The starting design is a 119-residue nanobody (VHH) modeled against a Mut7-C RNase domain-containing protein from unclassified Nitrospinota. All structures here are computed, so every effect on binding is a prediction rather than a measurement.

Target sequence: MKFIVDLTMGRLAKWLRIAGYDTVFYNSANLDKLIEIASKEGRMILTRNSGFIKKKKKTFEEKGIPFLLLTSDRVEDQLKGVAANFKLNLKGNPFTLCIDCNKPLVKISKEDVAGKVPEFVYQNYNEFVQCSNCKKIFWGGTHKERMEGIIKAVIEN

Starting nanobody: QVQLVESGGGLVQAGGSLRLSCTASGRTGTPFRNAWFRQAPGKEREFLATVFSSDSRFYYMDSVKGRFTISRDKGKNTVYLQMDSLKPEDTAVYYCTAQFEKDPSKMYWGQGTQVTVSS

Predicted complex (target, then binder):
């Protein structure tokens, strides 16, 4: 399942990527182009903009891709809504996509990380992943732990 | 509460045809959109086709265009997927969905029906 989100929902895009779902953040007001990308790439449209659905109804119908209107401004509620409505498995492939680039993360050996992360991190963590595009290195931490807590709360509700 | 129930799945040989049905229960009026999805073993769910209530417009993904036809019988609260020229790669669980204009934040799903295409 692939997604596209509008310019107001960049945080949701990052959380969906962390959960392993390919998600484009469309950071522009051009709604016709958003619908075109969604249709061409087979992406489900996620929006809080009810006026988008109404204003672009004809264009949206011509391109015919499913969408979901999200009503909460809280990312946890948005993630719950997406997971419930699209039957997502948030535990299936977590931490397989770069949160910034939307590209695959690959395992990198601790030996290859030496000198590329802070010394405290190198000494206290043994599992590292690297973005195949931007080459940023990721490890366990507060962001991962918070996301795991959100995923657990969504699954248990 | 809306409940969707799919039927018409089964085993068919390659080149064959099946017609899937999806019947809605619970009174919410005509959906503004019905759609079909499928999920092959070990793959994510895939959008296939949609129909809109207001303009009778249809949209198909390229993988099924020309082979699959979505239609609706408003009098029976039923949406159909006619599947022709079936291929082994069409083997999947097929799901119908509905969205209603008064609640565009809610997408309703059926439980799915199995389609198996043998070579």
């Amino acid at each position: 399942m692939k997604f596209i989100v509008d310019l107001t929902m960049g945080r949701l895009a990052k959380w969906l990527r962390i959960a392993g779902y390919d998600t484009v953040f469309y950071n522009s007001a051009n709604l016709d182009k958003l619908i075109e990308i969604a249709s061409k790439e087979g992406r489900m449209i996620l929006t809080r903009n009810s006026g988008f659905i109404k204003k672009k109804k004809k264009t949206f119908e011509e391109k015919g891709i499913p969408f979901l209107l999200l009503t909460s401004d809280r990312v946890e509620d948005q993630l719950k809504g997406v997971a419930a409505n699209f039957k997502l498995n948030l535990k299936g492939n977590p931490f397989t996509l770069c949160i910034d680039c939307n590209k695959p993360l690959v395992k990198i050996s601790k030996e290859d990380v030496a000198g590329k992360v802070p010394e405290f991190v190198y000494q206290n963590y043994n599992e590292f992943v690297q973005c195949s595009n931007c080459k940023k290195i990721f490890w366990g931490g507060t962001h991962k732990e918070r996301m795991e807590g959100i995923i657990k709360a969504v699954i248990e509700n | 509460q809306v409940q969707l129930v799919e039927s018409g799945g089964g085993l068919v040989q390659a080149g064959g045809s099946l017609r899937l049905s999806c019947t809605a229960s619970g009174r919410t009026g005509t959906p503004f959109r019905n759609a079909w999805f499928r999920q092959a073993p070990g793959k994510e769910r895939e959008f296939l086709a949609t129909v809109f209530s207001s303009d009778s417009r249809f949209y198909y993904m390229d993988s099924v265009k020309g082979r699959f036809t979505i239609s609706r019988d408003k009098g029976k609260n039923t949406v159909y997927l006619q599947m022709d020229s079936l291929k082994p790669e069409d083997t999947a669980v097929y799901y119908c969905t509905a969205q209603f204009e008064k609640d565009p934040s809610k997408m309703y799903w059926g439980q799915g029906t199995q389609v198996t295409v043998s070579s």

Numbering is sequential along each chain, not by an antibody scheme. The binder's CDR1 loop rests against target Phe67, CDR2 lies along target Glu61 to Gly64, and CDR3 hydrogen-bonds to target Phe67, Leu69 and Asn85. The framework also takes part: binder Phe37 and Phe47 cover target Met44, and binder Trp109 meets target Asn85 to Lys87. Each candidate is built from the parent, the best design so far.

## Candidate 1

Two CDR3 edits change proline 104 to arginine and serine 105 to valine. Both original residues touch target Leu69, the proline adding a backbone hydrogen bond. The pair is expected to reduce affinity and is dropped. The binder cannot be placed reliably, so no contacts explain the result.

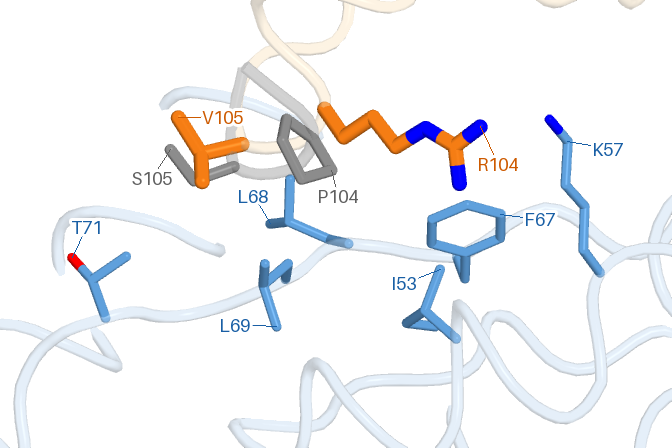
Proline 104 to arginine and serine 105 to valine, with old side chains gray, new ones orange, and target residues, including Phe67 and Leu69, blue. The close-ups each come from a single predicted structure, whose polar contacts are dashed; the discussion ignores those that don't recur across predictions.

## Candidate 2

The edits are tyrosine 59 to lysine in CDR2 and lysine 106 to serine in CDR3. The tyrosine rests on target Lys63 and Gly64, while Lys106 grazes target Leu68 and Asn85. Predicted affinity is essentially unchanged, and the parent stays. Both replacements keep those contacts, suggesting that neither original side chain is essential here.

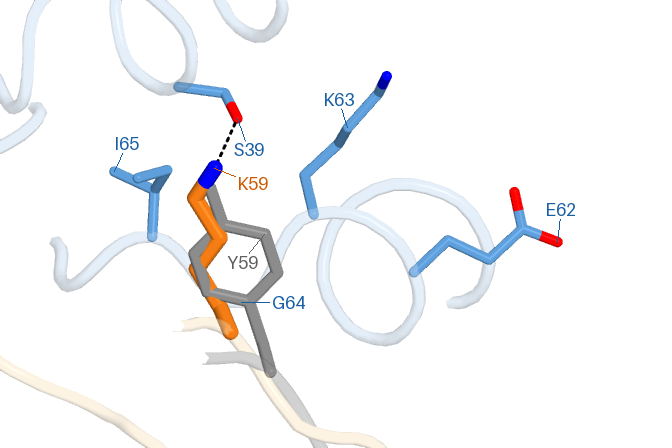
Tyrosine 59 to lysine, with target Lys63 and Gly64.

## Candidate 3

Phenylalanine 52 to histidine alters a CDR2 ring lying against target Glu61 and Gly64. The edit is expected to enhance affinity and is carried forward. His52 keeps only the Glu61 contact, and the backbone of binder Ser105 gains a hydrogen bond to target Asn85. A polar ring may better suit the acidic neighbor in this parent.

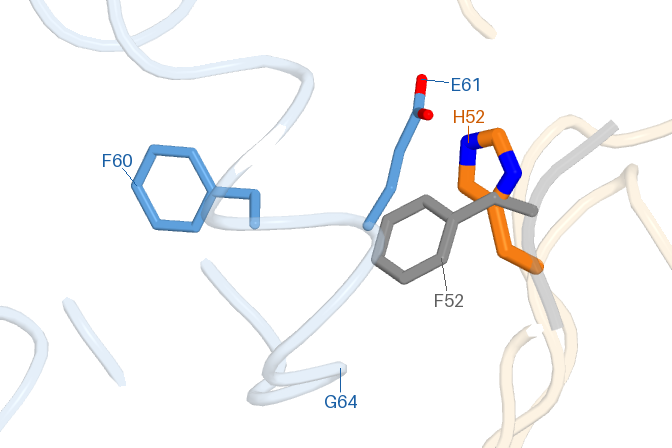
Phenylalanine 52 to histidine, with target Phe60, Glu61 and Gly64.

## Candidate 4

In CDR3, methionine 107 to histidine replaces a residue that touches target Phe86 and bonds through its backbone to target Asn85. Little change in affinity is expected, so methionine remains. Histidine preserves both interactions and adds a hydrogen bond to the backbone of target Phe67, which may only offset the cost of taking a polar group out of water.

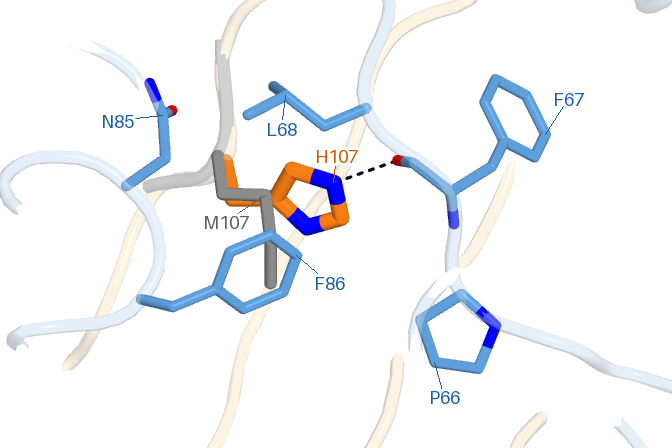
Methionine 107 to histidine, with target Phe67, Asn85 and Phe86.

## Candidate 5

Serine 105 to glycine removes a side chain that sits against target Leu69. This is expected to reduce affinity, and the parent stands. The backbone bond to target Asn85 survives, but the Leu69 contact disappears, as does that between binder Tyr59 and target Gly64. Lost packing and a more flexible loop are plausible causes.

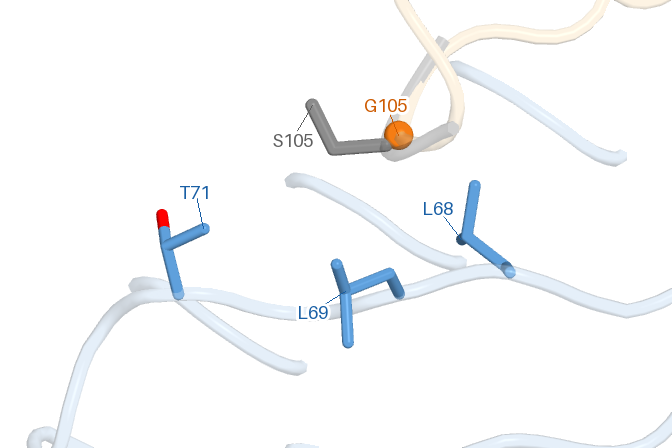
Serine 105 to glycine, with target Leu68, Leu69 and Thr71.

## Candidate 6

This candidate combines histidine 52 to lysine, serine 105 to valine and lysine 106 to serine. On the target, the histidine touches Glu61, the serine engages Leu69 and Asn85, and the lysine skims Leu68 and Asn85. Predicted affinity is reduced, and the set is discarded. Lys52 reaches target Glu61 and Glu62 without a salt bridge, while Val105 keeps Leu69 but loses the Asn85 hydrogen bond. Valine also appears in candidate 1, though neither case isolates it.

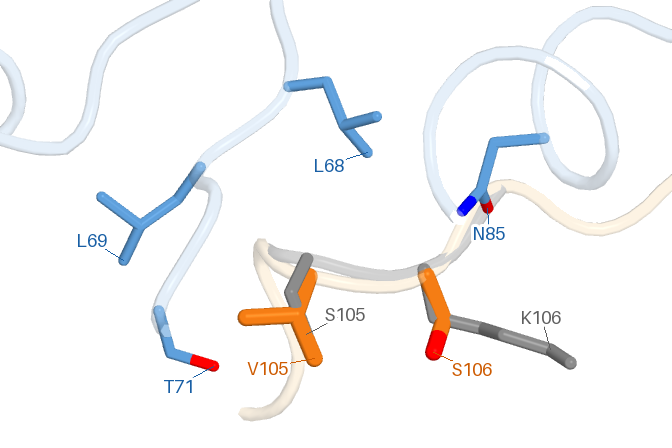
Serine 105 to valine and lysine 106 to serine, with target Leu69 and Asn85.

## Candidate 7

Aspartate 55 to histidine in CDR2 accompanies serine 105 to threonine. The aspartate, initially near target Glu61, has no stable partner in this parent; the serine meets target Leu69 and Asn85. Together the edits are expected to enhance affinity, and both are kept. His55 leans on Glu61 and hydrogen-bonds to it, while Thr105 retains serine's contacts. Swapping an acid for a hydrogen-bond donor near glutamate plausibly helps, but threonine may also contribute.

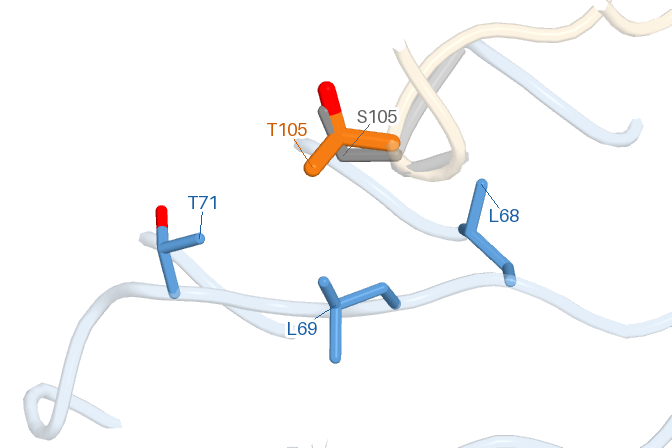
Serine 105 to threonine, with target Leu68, Leu69 and Thr71.

## Candidate 8

Glutamate 101 to aspartate shortens a CDR3 side chain that forms a salt bridge with target Lys57. Enhanced affinity is predicted, making this the new parent. The contacts do not explain the gain: Asp101 loses the bridge and sits near the like charge of target Glu61, and binder Arg33 loses a hydrogen bond to the backbone of target Ile65.

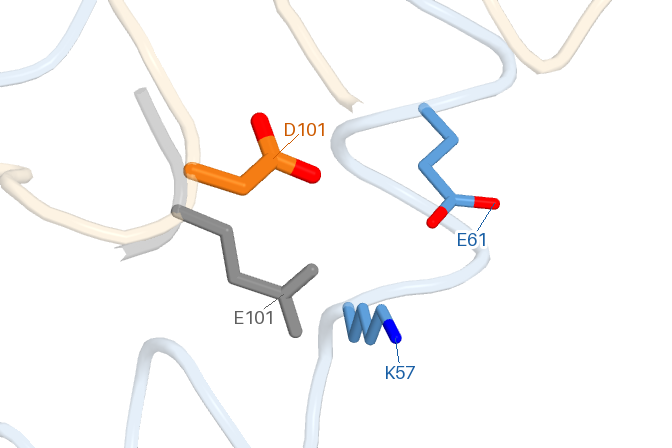
Glutamate 101 to aspartate, with target Lys57 and Glu61.

## Candidate 9

The edits are arginine 33 to glycine in CDR1, histidine 52 to phenylalanine and methionine 107 to leucine. The arginine bonds to the target backbone at Phe60 and Gly64 and touches Phe67; the histidine meets target Glu61, and the methionine target Asn85 and Phe86. The combination is expected to enhance affinity and becomes the parent.

Gly33 makes no lasting contact, but Phe52 now spreads across target Phe60, Glu61, Gly64 and Ile65. Leu107 adds packing against target Asn85, and binder Phe32 gains target Phe60 and Glu61. Removing arginine may let the aromatic rings settle closer, which could reconcile phenylalanine's return with candidate 3, although the edits cannot be credited separately.

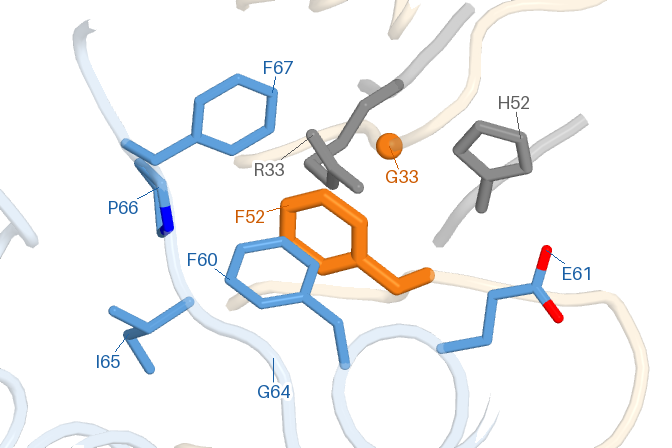
Histidine 52 to phenylalanine and arginine 33 to glycine, with target Phe60, Glu61, Gly64 and Ile65.

## Candidate 10

Phenylalanine 58 to tyrosine, at a CDR2 site with no regular target partner, is paired with leucine 107 to tyrosine, beside target Asn85 and Phe86. A large reduction in affinity is expected, and neither edit is kept. Both sites retain their contact patterns, but binder Phe47 loses target Gly42 and Ile65, and binder Gln99 loses target Pro66. A bulky ring at 107 may displace neighboring surfaces, though an effect of Tyr58 cannot be excluded.

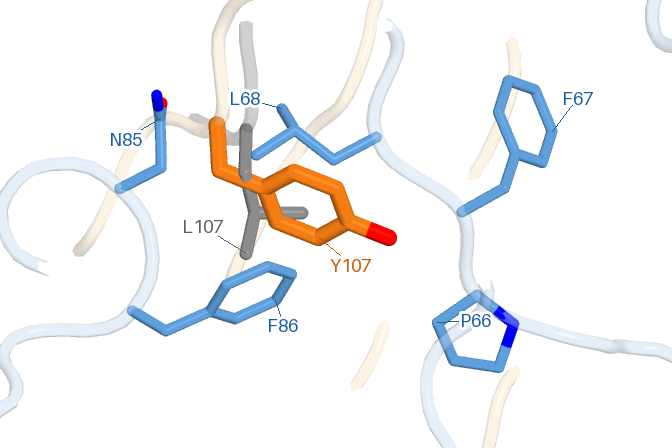
Leucine 107 to tyrosine, with target Pro66, Asn85 and Phe86.

## Candidate 11

Lysine 106 to threonine changes a residue that only brushes target Leu68 and Asn85. Predicted affinity holds about level, and the parent stays. Threonine is equally peripheral, consistent with a side chain that contributes little.

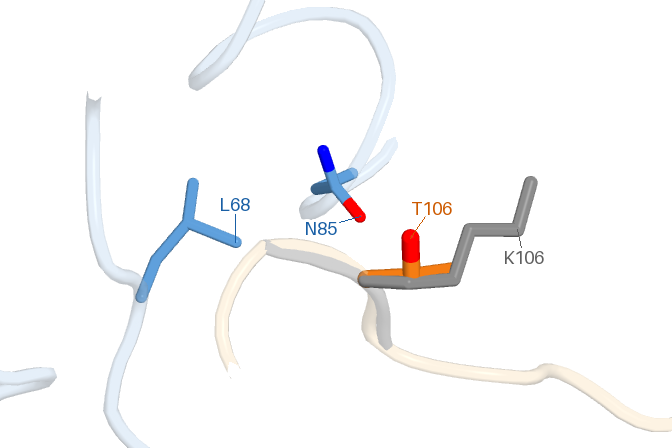
Lysine 106 to threonine, with target Leu68 and Asn85.

## Candidate 12

Aspartate 101 to tyrosine replaces an acid that, in the current parent, does form a salt bridge with target Lys57. The edit is expected to reduce affinity and is set aside. Tyrosine lies against target Ile53 and Lys57 and bonds to the Ile53 backbone, while binder Phe32 loses Lys57. Lost charge pairing or crowding may be responsible, although candidate 8 shows that the bridge alone does not govern this position.

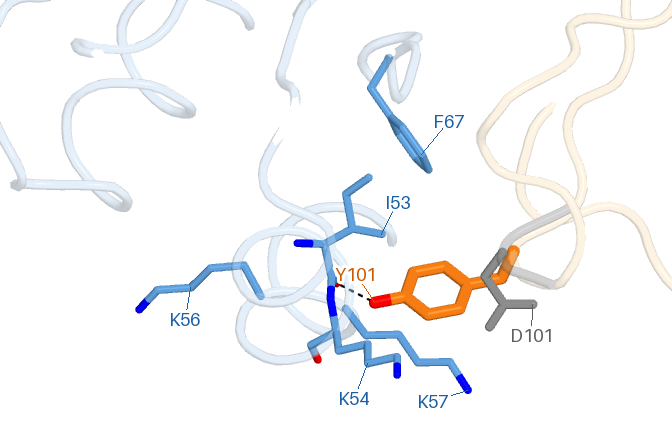
Aspartate 101 to tyrosine, with target Ile53 and Lys57.

## Candidate 13

Here phenylalanine 32 to histidine joins phenylalanine 58 to tyrosine and tyrosine 59 to phenylalanine. Phe32, in CDR1, nestles among target Ile53, Lys57, Phe60, Glu61 and Phe67; Phe58 has no stable contact; Tyr59 touches target Glu41, Gly42 and Ile65. Reduced affinity is predicted, leaving the parent in place. His32 loses Ile53 and Phe60, while Phe59 exchanges Glu41 for target Ser39 and Gly64. Poorer hydrophobic packing at 32 is a possible cause, but is not isolated.

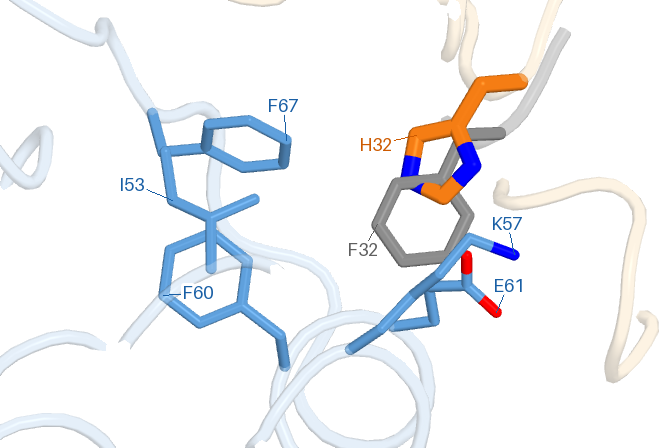
Phenylalanine 32 to histidine, with target Ile53, Phe60 and Phe67.

## Candidate 14

Serine 53 to asparagine extends a CDR2 residue that scarcely reaches target Glu61. Affinity is expected to stay much the same, so serine remains. Asparagine touches and hydrogen-bonds to Glu61, but binder Thr50 loses target Pro66, and these effects may cancel.

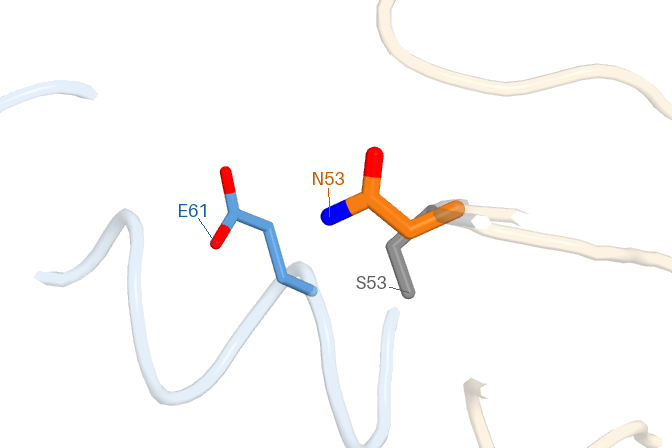
Serine 53 to asparagine, with target Glu61.

## Candidate 15

The edits are phenylalanine 52 to tyrosine, serine 56 to valine in CDR2, and proline 104 to tyrosine. On the target, the phenylalanine covers Phe60, Glu61, Gly64 and Ile65, the serine grazes Glu61 and Glu62, and the proline holds Leu69. No appreciable change in affinity is predicted, and the parent stands. Tyr104 keeps the backbone bond to Leu69, reaches target Ile53 and Phe67, and bonds to target Lys57. Tyr52 loses Phe60 and Ile65, and Val56 remains marginal. Gains in one loop may balance losses in the other.

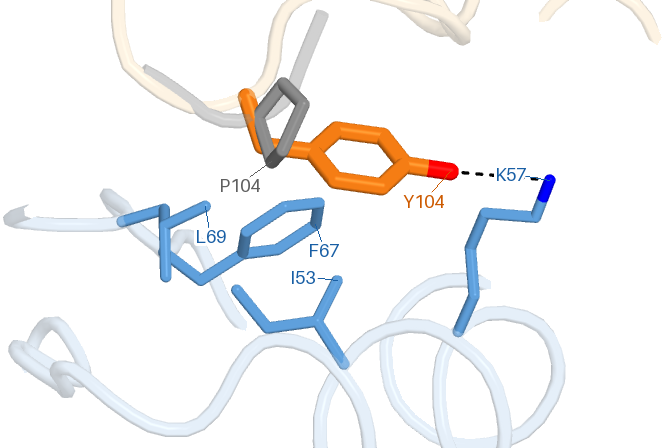
Proline 104 to tyrosine, with target Ile53, Lys57, Phe67 and Leu69.

## Candidate 16

This candidate carries phenylalanine 32 to glycine, aspartate 101 to asparagine and threonine 105 to asparagine. The original residues respectively fill the patch around target Phe60 and Phe67, pair with target Lys57, and touch target Leu69. The set is expected to reduce affinity and is not adopted. Gly32 merely grazes target Glu61; Asn101 touches Lys57 and bonds to Glu61; Asn105 keeps Leu69. Losing the ring and the salt bridge probably matters, though their shares are unknown.

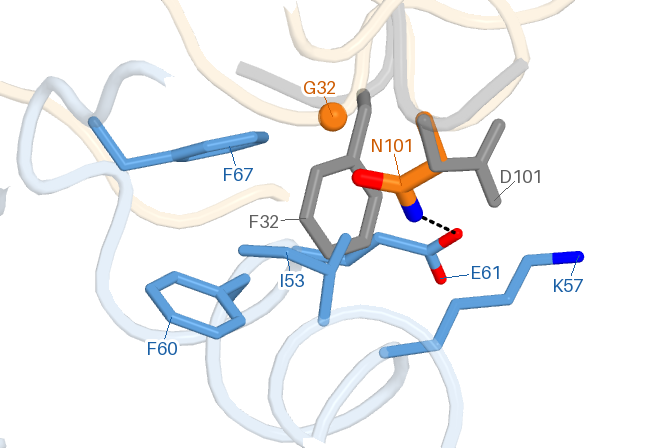
Phenylalanine 32 to glycine and aspartate 101 to asparagine, with target Lys57, Phe60, Glu61 and Phe67.

## The resulting design

Candidate 9 is the best overall and is expected to enhance affinity greatly over the start, with a confidently modeled interface. It carries Gly33, His55, Asp101, Thr105 and Leu107, while position 52 has returned to phenylalanine.

Final nanobody: QVQLVESGGGLVQAGGSLRLSCTASGRTGTPFGNAWFRQAPGKEREFLATVFSSHSRFYYMDSVKGRFTISRDKGKNTVYLQMDSLKPEDTAVYYCTAQFDKDPTKLYWGQGTQVTVSS

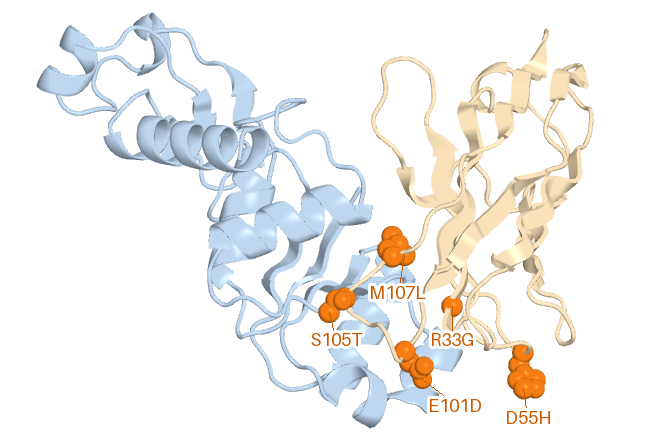
The final complex, with the target pale blue, the binder pale orange, and side chains that differ from the start as orange spheres.

## What the target favors

The predictions favor hydrophobic coverage of target Phe60, Ile65 and Phe67, supplied by binder Phe32 and Phe52 with glycine at 33. The unedited framework extends the interface through Phe37 and Phe47 on target Met44 and Trp109 on target Phe86 and Lys87.

In CDR3, binder Gln99 and Pro104 hydrogen-bond to the target backbone at Phe67 and Leu69. The favored loop also has a short acid at 101 near target Lys57, a small hydroxyl-bearing residue at 105 against target Leu69, and a medium-sized side chain such as leucine at 107 against target Phe86. Binder positions 53 and 106 tolerate the polar replacements tested singly, and an extra hydrogen bond does not by itself enhance predicted affinity.

The predictions argue directly against tyrosine at binder position 101 and glycine at 105. On evidence from combined edits only, they also caution against histidine or glycine at 32, valine at 105, and tyrosine at 58 or 107.